Interviewer: The target is the (S)-ureidoglycine aminohydrolase cupin domain-containing protein from Wickerhamomyces ciferrii.

Target sequence: MPLALVPKIEGYDILLPRRSANSFLGETLASNATDDQRIKAGFFKVIPGEPLVHTYDADEFKIITEVHNGTFHLSDETGQAIEAQVGDVILLDKGATITFEVKGGEDAYAHAFWVIRKA

Starting antibody Fv, numbered sequentially along each chain: VH: QVQLVQSGAEVRKPGASVTVSCKTSGYTFNYSSYVWVRQAPGQGLEWMGVIILYDDETYFAQKFKGRVTLTRDTSTSTVFMELSSLRSDDTAIYYCARAYPVAYDDPSSYTAVFWGQGTLVTVSS VL: DIVMTQSPLSLPVTPGEAASISCRSSQSLLDSDGFSILDWYLQKPGQSPQLLIYLADMRLTGVPHRFSGSGSGTEFTLKISRVEAEDVGVYYCMQGLDGPTFGQGTKVEIK

Structure prediction before any mutation:
């Protein structure tokens, strides 16, 4: 399909597959390329609880699309830490180990769109 | 927004077939799944089957295997349920619903989020 | 087939009261990741079913917070903390682990 659309409701308002107790991850689109040239994209959501620790096996960009009723924190293995805001663009290099954490009450969450180049 | 609009009520005689259509207004039609659920008058909900559009696979409750066919027409963003060899106890409201996976590592688990308005199928002699 | 058993089957409530509906499965609904594959649906009079809760305790976006789900494995509960008139209808649990099946339904009415 040369042009494809994911409506806002499908990326923001409907459930994403649950990845762990506190995180959700869904792949929604991929380019037609094969092998290591393929670009994949999707959505990511985190809620309060045990921080998610992930080591990247490919380079990824993220844009923060929502931070609701709480704060969203990222740190890497070197100790660099940020509090992410809506609209922030984040690069996550292959090999980075990132800790993701949302702080807040029952309704808190963070939501992001991501793009990765990976077979 | 996602909307599911089903075809109108049908009346059939025993032994006939019926097809119910379910049209969606979504750009991600090929990357989703559609379930069919029925409800006999005064009764509860009964799951019938699912069509998974991205790999074109179908799965059915054992009760309906051999009688139900699920198909799609991508050009019209429509899924179809055909029930054959109709009996009077097939009289029911038939619902389509757009289903979404709920577990990242178990793609066979779905939940039905958006529902059509239902189609009454009456089977009488 | 996994048999889903709801209780009570009829639940008259006064507006503002709490309500509790239980659902029991004939076998565990835990998937390989430890999530219970259990939905709760509400069918209001004359309407199509609507999803309230998935994965036993995950509230669908837009569902009022007065609805909460709990339980794991074989025993599940849907609670409505303060019932409103718009909450009347038939509530169904459904397992999605192995050939989906619904409970019998619980009819909630205002008395």
């Amino acid at each position: 399909m040369p042009l494809a659309l994911v409506p806002k409701i499908e990326g923001y308002d409907i459930l994403l597959p649950r990845r762990s107790a506190n995180s959700f991850l869904g792949e929604t689109l991929a380019s037609n390329a094969t092998d290591d040239q393929r670009i994949k994209a999707g959505f990511f959501k985190v809620i309060p609880g045990e921080p998610l620790v992930h080591t990247y096996d490919a380079d990824e960009f993220k844009i923060i699309t929502e931070v609701h009723n709480g704060t969203f924190h990222l740190s890497d293995e070197t100790g660099q830490a940020i509090e992410a805001q809506v609209g922030d663009v984040i690069l996550l290099d292959k090999g980075a180990t990132i800790t993701f954490e949302v702080k807040g009450g029952e309704d808190a969450y963070a939501h992001a769109f991501w793009v990765i180049r990976k077979a | 927004q996602v909307q599911l609009v089903q075809s109108g009520a049908e009346v059939r005689k025993p032994g006939a077939s019926v097809t119910v259509s379910c049209k969606t207004s979504g750009y991600t039609f090929n990357y989703s799944s559609y379930v069919w659920v029925r409800q006999a008058p005064g009764q509860g909900l009964e799951w019938m089957g699912v069509i998974i559009l991205y790999d074109d696979e179908t799965y059915f409750a054992q009760k309906f295997k051999g009688r139900v066919t699920l198909t799609r027409d991508t050009s019209t963003s429509t899924v179809f349920m055909e029930l054959s060899s109709l009996r009077s106890d097939d009289t029911a409201i038939y619902y389509c619903a757009r289903a979404y996976p709920v577990a990242y590592d178990d793609p066979s688990s779905y939940t039905a989020v958006f529902w059509g308005q239902g189609t009454l199928v009456t089977v009488s002699s | 087939d996994i048999v889903m058993t709801q209780s009570p089957l009829s639940l008259p409530v006064t507006p503002g009261e709490a309500a509790s509906i239980s659902c029991r499965s004939s076998q565990s609904l835990l998937d390989s990741d430890g999530f219970s594959i259990l939905d709760w649906y509400l069918q209001k009079p004359g309407q199509s079913p609507q999803l309230l809760i998935y994965l036993a305790d995950m509230r669908l976006t837009g569902v009022p917070h007065r609805f909460s789900g709990s339980g794991s494995g074989t025993e599940f509960t849907l609670k409505i903390s303060r019932v409103e008139a718009e909450d009347v209808g038939v509530y169904y649990c459904m397992q999605g682990l192995d050939g989906p099946t619904f409970g019998q339904g619980t009819k909630v009415e205002i008395k």

Designer: The structures and binding effects here, however plausible, are computed rather than measured.

Interviewer: What does heavy-chain P101N do?

Designer: It is expected to reduce affinity. The proline, in CDR-H3, rests against target P17, while the asparagine variant cannot be placed reliably on the target. The ring may supply both a nonpolar contact and loop rigidity.

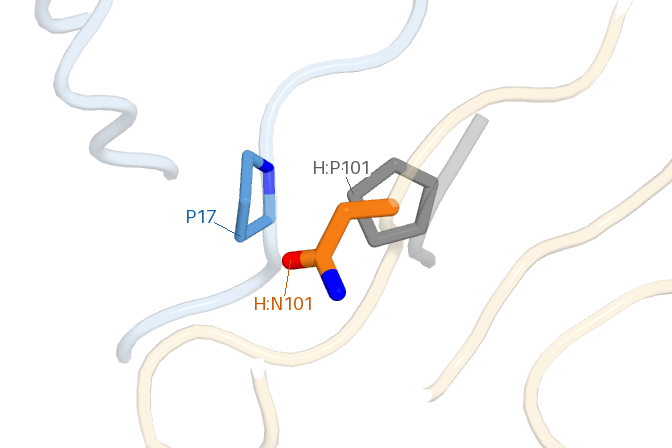
Heavy-chain P101N beside target P17, with the old side chain gray, the new one orange and target residues blue. Throughout, dashed lines are the polar contacts of just the one model drawn; only those that persist from model to model count as bonds in the text.

Interviewer: And heavy-chain V113A with light-chain R59H?

Designer: The calculation disfavors the pair. The valine grazes target I14 and L15, and the arginine grazes target E106 and D107. Such marginal contacts explain little, and the variant has no dependable pose for comparison.

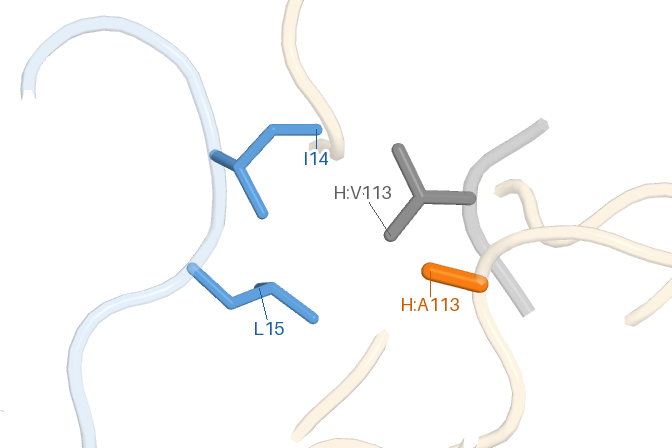
Heavy-chain V113A with target I14 and L15.

Interviewer: What about Y54S and R59G, both light-chain substitutions?

Designer: The modelled interface deteriorates, and its geometry becomes uncertain. The framework tyrosine covers target L15, which serine is probably too small to do. Glycine also removes a positive charge near target E106 and D107, so either change could be responsible.

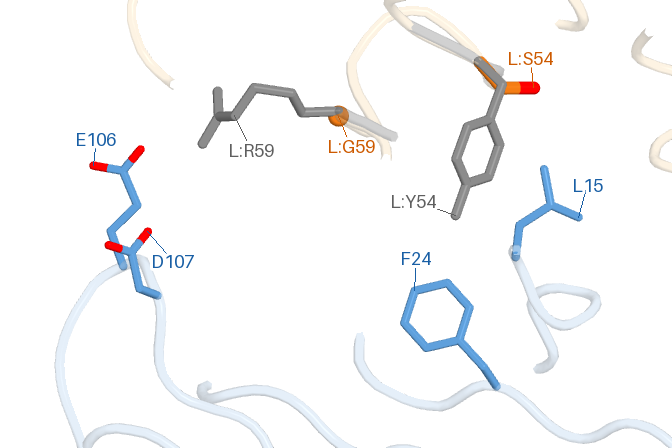
Light-chain Y54S and R59G laid onto the earlier pose, with target L15, F24, E106 and D107.

Interviewer: How does heavy-chain Y100F fare with light-chain F35T?

Designer: Together they are expected to reduce affinity. The tyrosine hydrogen-bonds to target E10 and lies against E10, I14 and L15; phenylalanine lacks its hydroxyl. Threonine removes the light-chain ring that meets target R18 and S20. Either loss might matter, and the new contacts are unresolved.

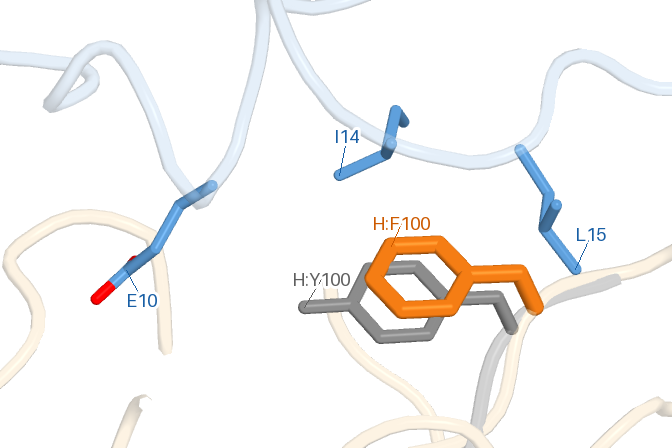
Heavy-chain Y100F among target E10, I14 and L15.

Interviewer: Suppose the heavy chain takes Y27H and Y104P?

Designer: That variant is disfavored, with no trustworthy placement. Beforehand, heavy-chain Y27 contacts target L5, while heavy-chain Y104 meets target R19 and L25 and forms a backbone hydrogen bond with R18. Proline lacks an amide hydrogen and could disrupt that pairing, though its effect is not isolated.

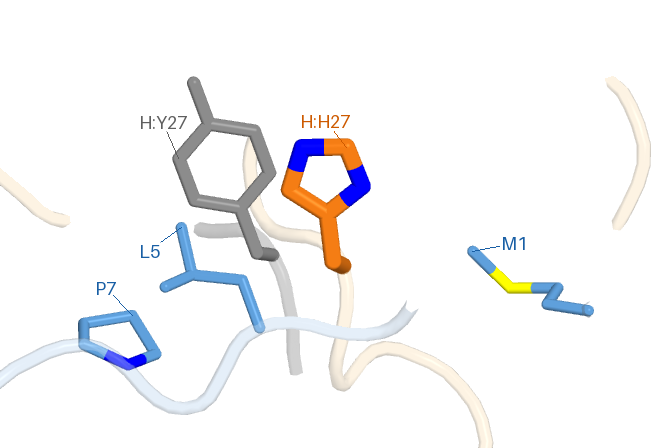
Heavy-chain Y27H near target M1, L5 and P7.

Interviewer: What follows from heavy-chain Y100R and F114D?

Designer: Predicted affinity falls. Both original rings lie against target I14, and charged replacements plausibly suit that nonpolar surface poorly. Arginine could in principle pair with target E10, but no reliable structure emerges to support that.

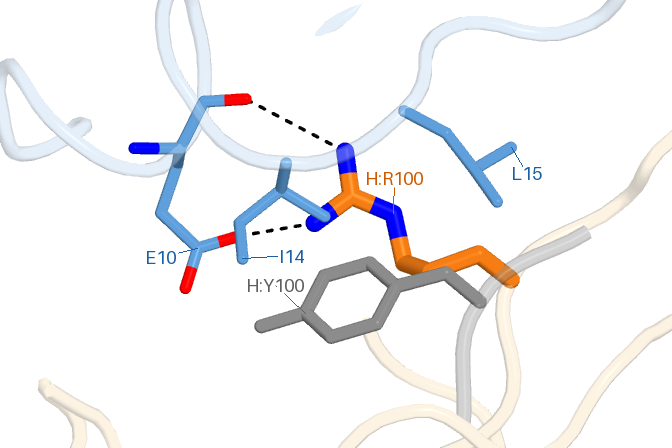
Heavy-chain Y100R with target E10, I14 and L15.

Interviewer: And light-chain F35N alone?

Designer: The modelled interface deteriorates, leaving the asparagine's position unclear. Phenylalanine offers a broad face to target R18 and S20, which a small polar group probably cannot match. That reading also fits the earlier threonine variant.

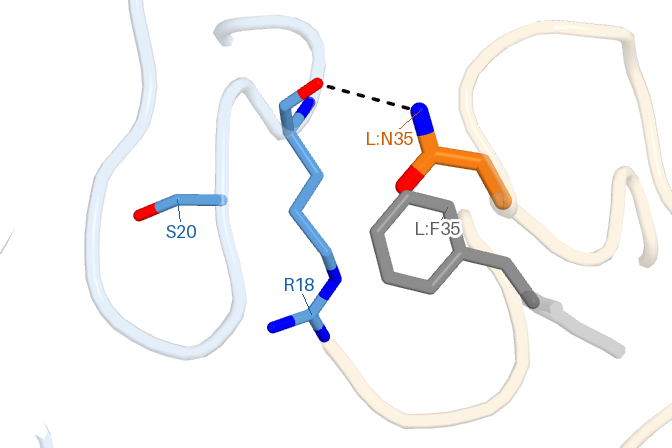
Light-chain F35N beside target R18 and S20.

Interviewer: What happens with heavy-chain V102W?

Designer: It is disfavored by the calculation. Valine's backbone hydrogen-bonds to the backbone of target R18. Tryptophan's bulk may hinder that close approach, although the variant's pose is too uncertain to tell.

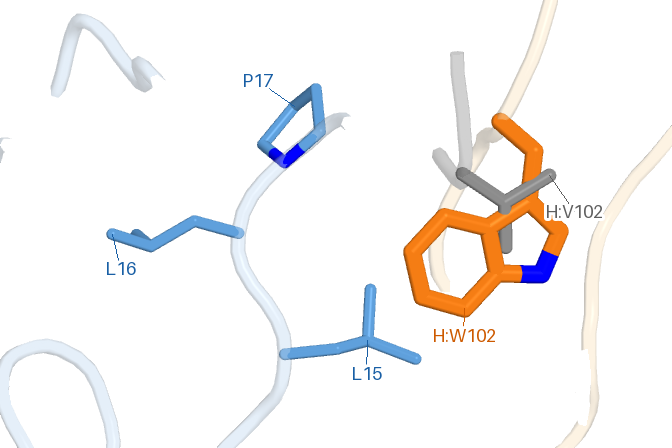
Heavy-chain V102W superimposed on the earlier pose, with target L15, L16 and P17.

Interviewer: How about heavy-chain Y27L plus light-chain M58E?

Designer: They are expected to reduce affinity, so the starting antibody remains the best design so far. The tyrosine contacts target L5 and the methionine target F24; their replacements cannot be located with confidence. Losing the ring or putting a charge beside F24 could each be costly.

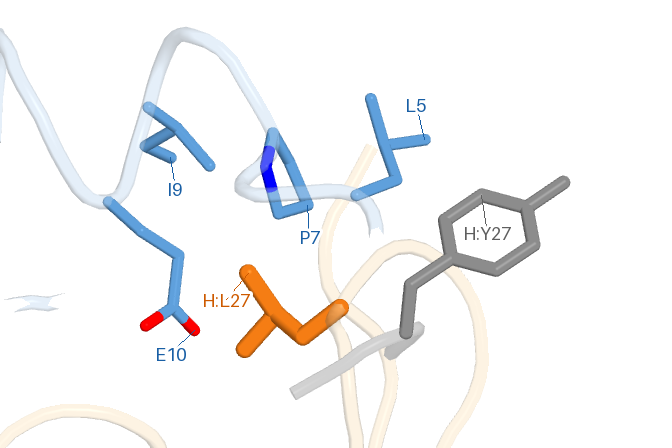
Heavy-chain Y27L overlaid on the earlier pose, with target L5, P7, I9 and E10.

Interviewer: What do heavy-chain Y31R and D56G give?

Designer: The modelled interface improves, and both are carried forward. Neither original residue contacts the target consistently, nor does the glycine, while the arginine brushes target E27. Elsewhere, heavy-chain T28 loses its hydrogen bond to target E10, and heavy-chain Y100 its packing against target L15. Charge attraction may help, but the contacts do not clearly explain the gain.

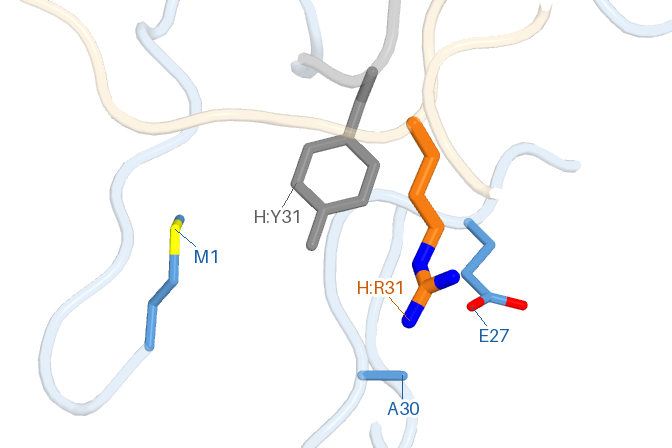
Heavy-chain Y31R with target M1, E27 and A30.

Interviewer: On that background, what does heavy-chain N30T do?

Designer: It is expected to enhance affinity and joins the best design so far. Asparagine has no lasting contact, whereas threonine just reaches target T28. Its branched side chain might also steady CDR-H1.

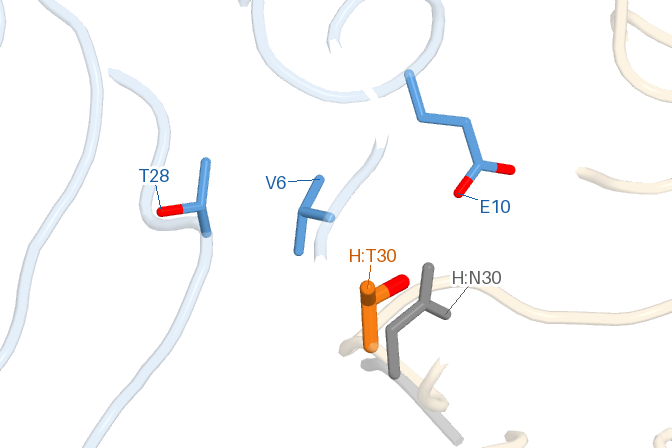
Heavy-chain N30T near target V6, E10 and T28.

Interviewer: And heavy-chain P101N in this new setting?

Designer: The calculation strongly disfavors it, so proline stays. Here proline only skims target L15 and P17, yet asparagine again leaves the complex ill-defined. That suggests the ring matters more for loop shape than for direct contact.

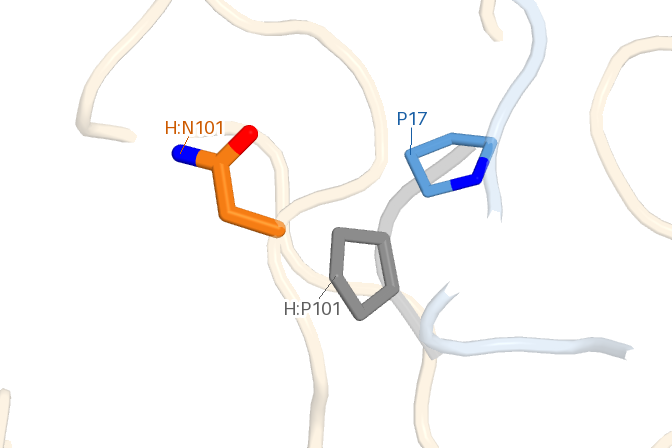
Heavy-chain P101N next to target P17.

Interviewer: What about heavy-chain A103V?

Designer: This substitution is favored and is kept. Alanine and valine both make only glancing contact with target P17 and R18, so the contacts offer no explanation. Valine's preference for an extended backbone may support the neighboring hydrogen bonds to R18.

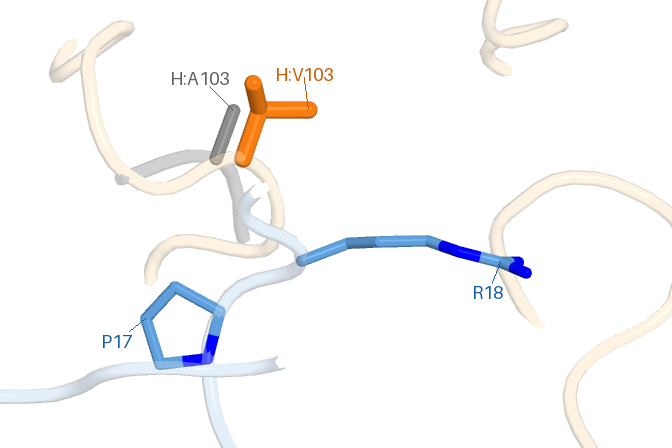
Heavy-chain A103V beside target P17 and R18.

Interviewer: How does heavy-chain Y54G compare?

Designer: Predicted affinity is essentially unchanged, and the substitution is not retained. Neither tyrosine nor glycine engages the target steadily from this CDR-H2 position, which may explain the tolerance.

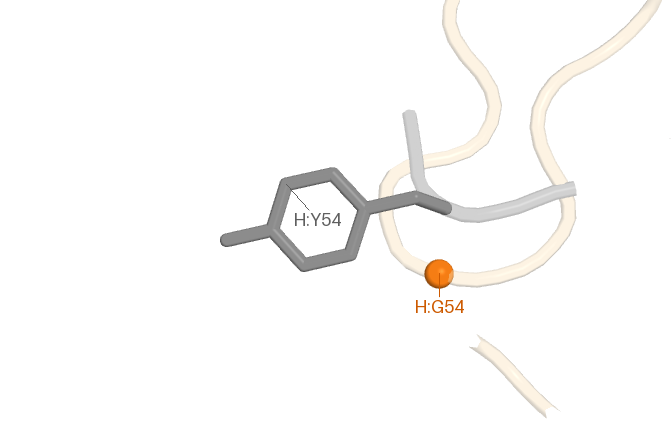
Heavy-chain Y54G, with no target residue close enough to draw.

Interviewer: And heavy-chain S33I with light-chain M58L?

Designer: The modelled interface improves, and both are adopted. Leucine keeps methionine's contact with target F24 and adds one with R18. Neither serine nor isoleucine has a persistent target contact, and heavy-chain R31 stops resting against target E27. Leucine's fit is a plausible cause, but no variant separates the substitutions.

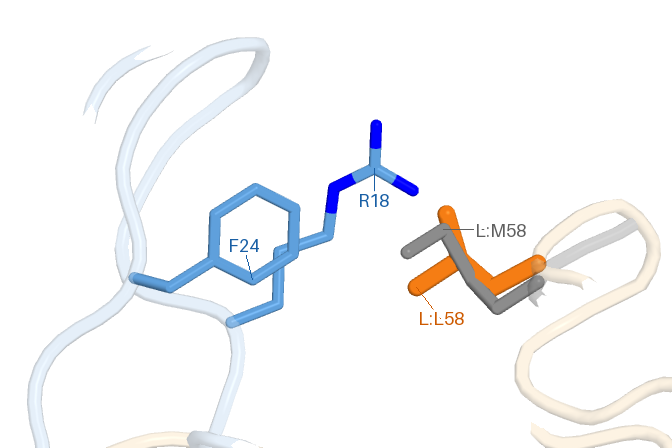
Light-chain M58L with target R18 and F24.

Interviewer: Which design comes out best overall?

Designer: The one carrying heavy-chain N30T, Y31R, S33I, D56G and A103V with light-chain M58L. The calculation favors it by a large margin over the start, with moderate confidence in its interface.

Its sequence: VH: QVQLVQSGAEVRKPGASVTVSCKTSGYTFTRSIYVWVRQAPGQGLEWMGVIILYDGETYFAQKFKGRVTLTRDTSTSTVFMELSSLRSDDTAIYYCARAYPVVYDDPSSYTAVFWGQGTLVTVSS VL: DIVMTQSPLSLPVTPGEAASISCRSSQSLLDSDGFSILDWYLQKPGQSPQLLIYLADLRLTGVPHRFSGSGSGTEFTLKISRVEAEDVGVYYCMQGLDGPTFGQGTKVEIK

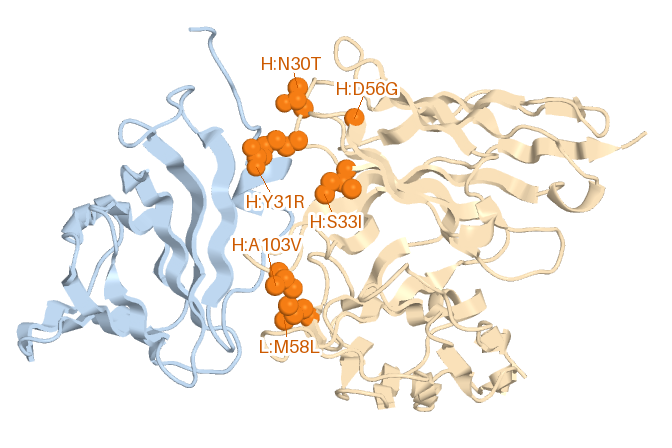
The whole final complex, target pale blue and binder pale orange, with side chains that differ from the start as orange spheres.

Interviewer: So what does this target want from a binder?

Designer: The predictions favor polar partners for its charges, surrounded by aromatic and nonpolar packing. Target E10 takes a salt bridge from heavy-chain R98 and hydrogen bonds from heavy-chain Y27 and Y100, with heavy-chain F29 alongside. Target I14 is covered by heavy-chain Y100, V113 and F114, and target L15 by heavy-chain Y100 and light-chain Y54.

Target R18 engages both chains. Its backbone pairs with those of heavy-chain V102 and Y104, in a loop where P101 and V103 are favored. Light-chain D57 supplies the opposite charge, while light-chain F35, L55 and L58 provide aromatic and aliphatic packing, with L58 also meeting target F24.

The calculation disfavors asparagine at heavy-chain 101 or light-chain 35, and tryptophan at heavy-chain 102. Paired substitutions suggest, less firmly, avoiding proline at heavy-chain 104, charges against target I14 or F24, and the loss of contacting tyrosines. The predicted gains come from keeping this core and adjusting its edges.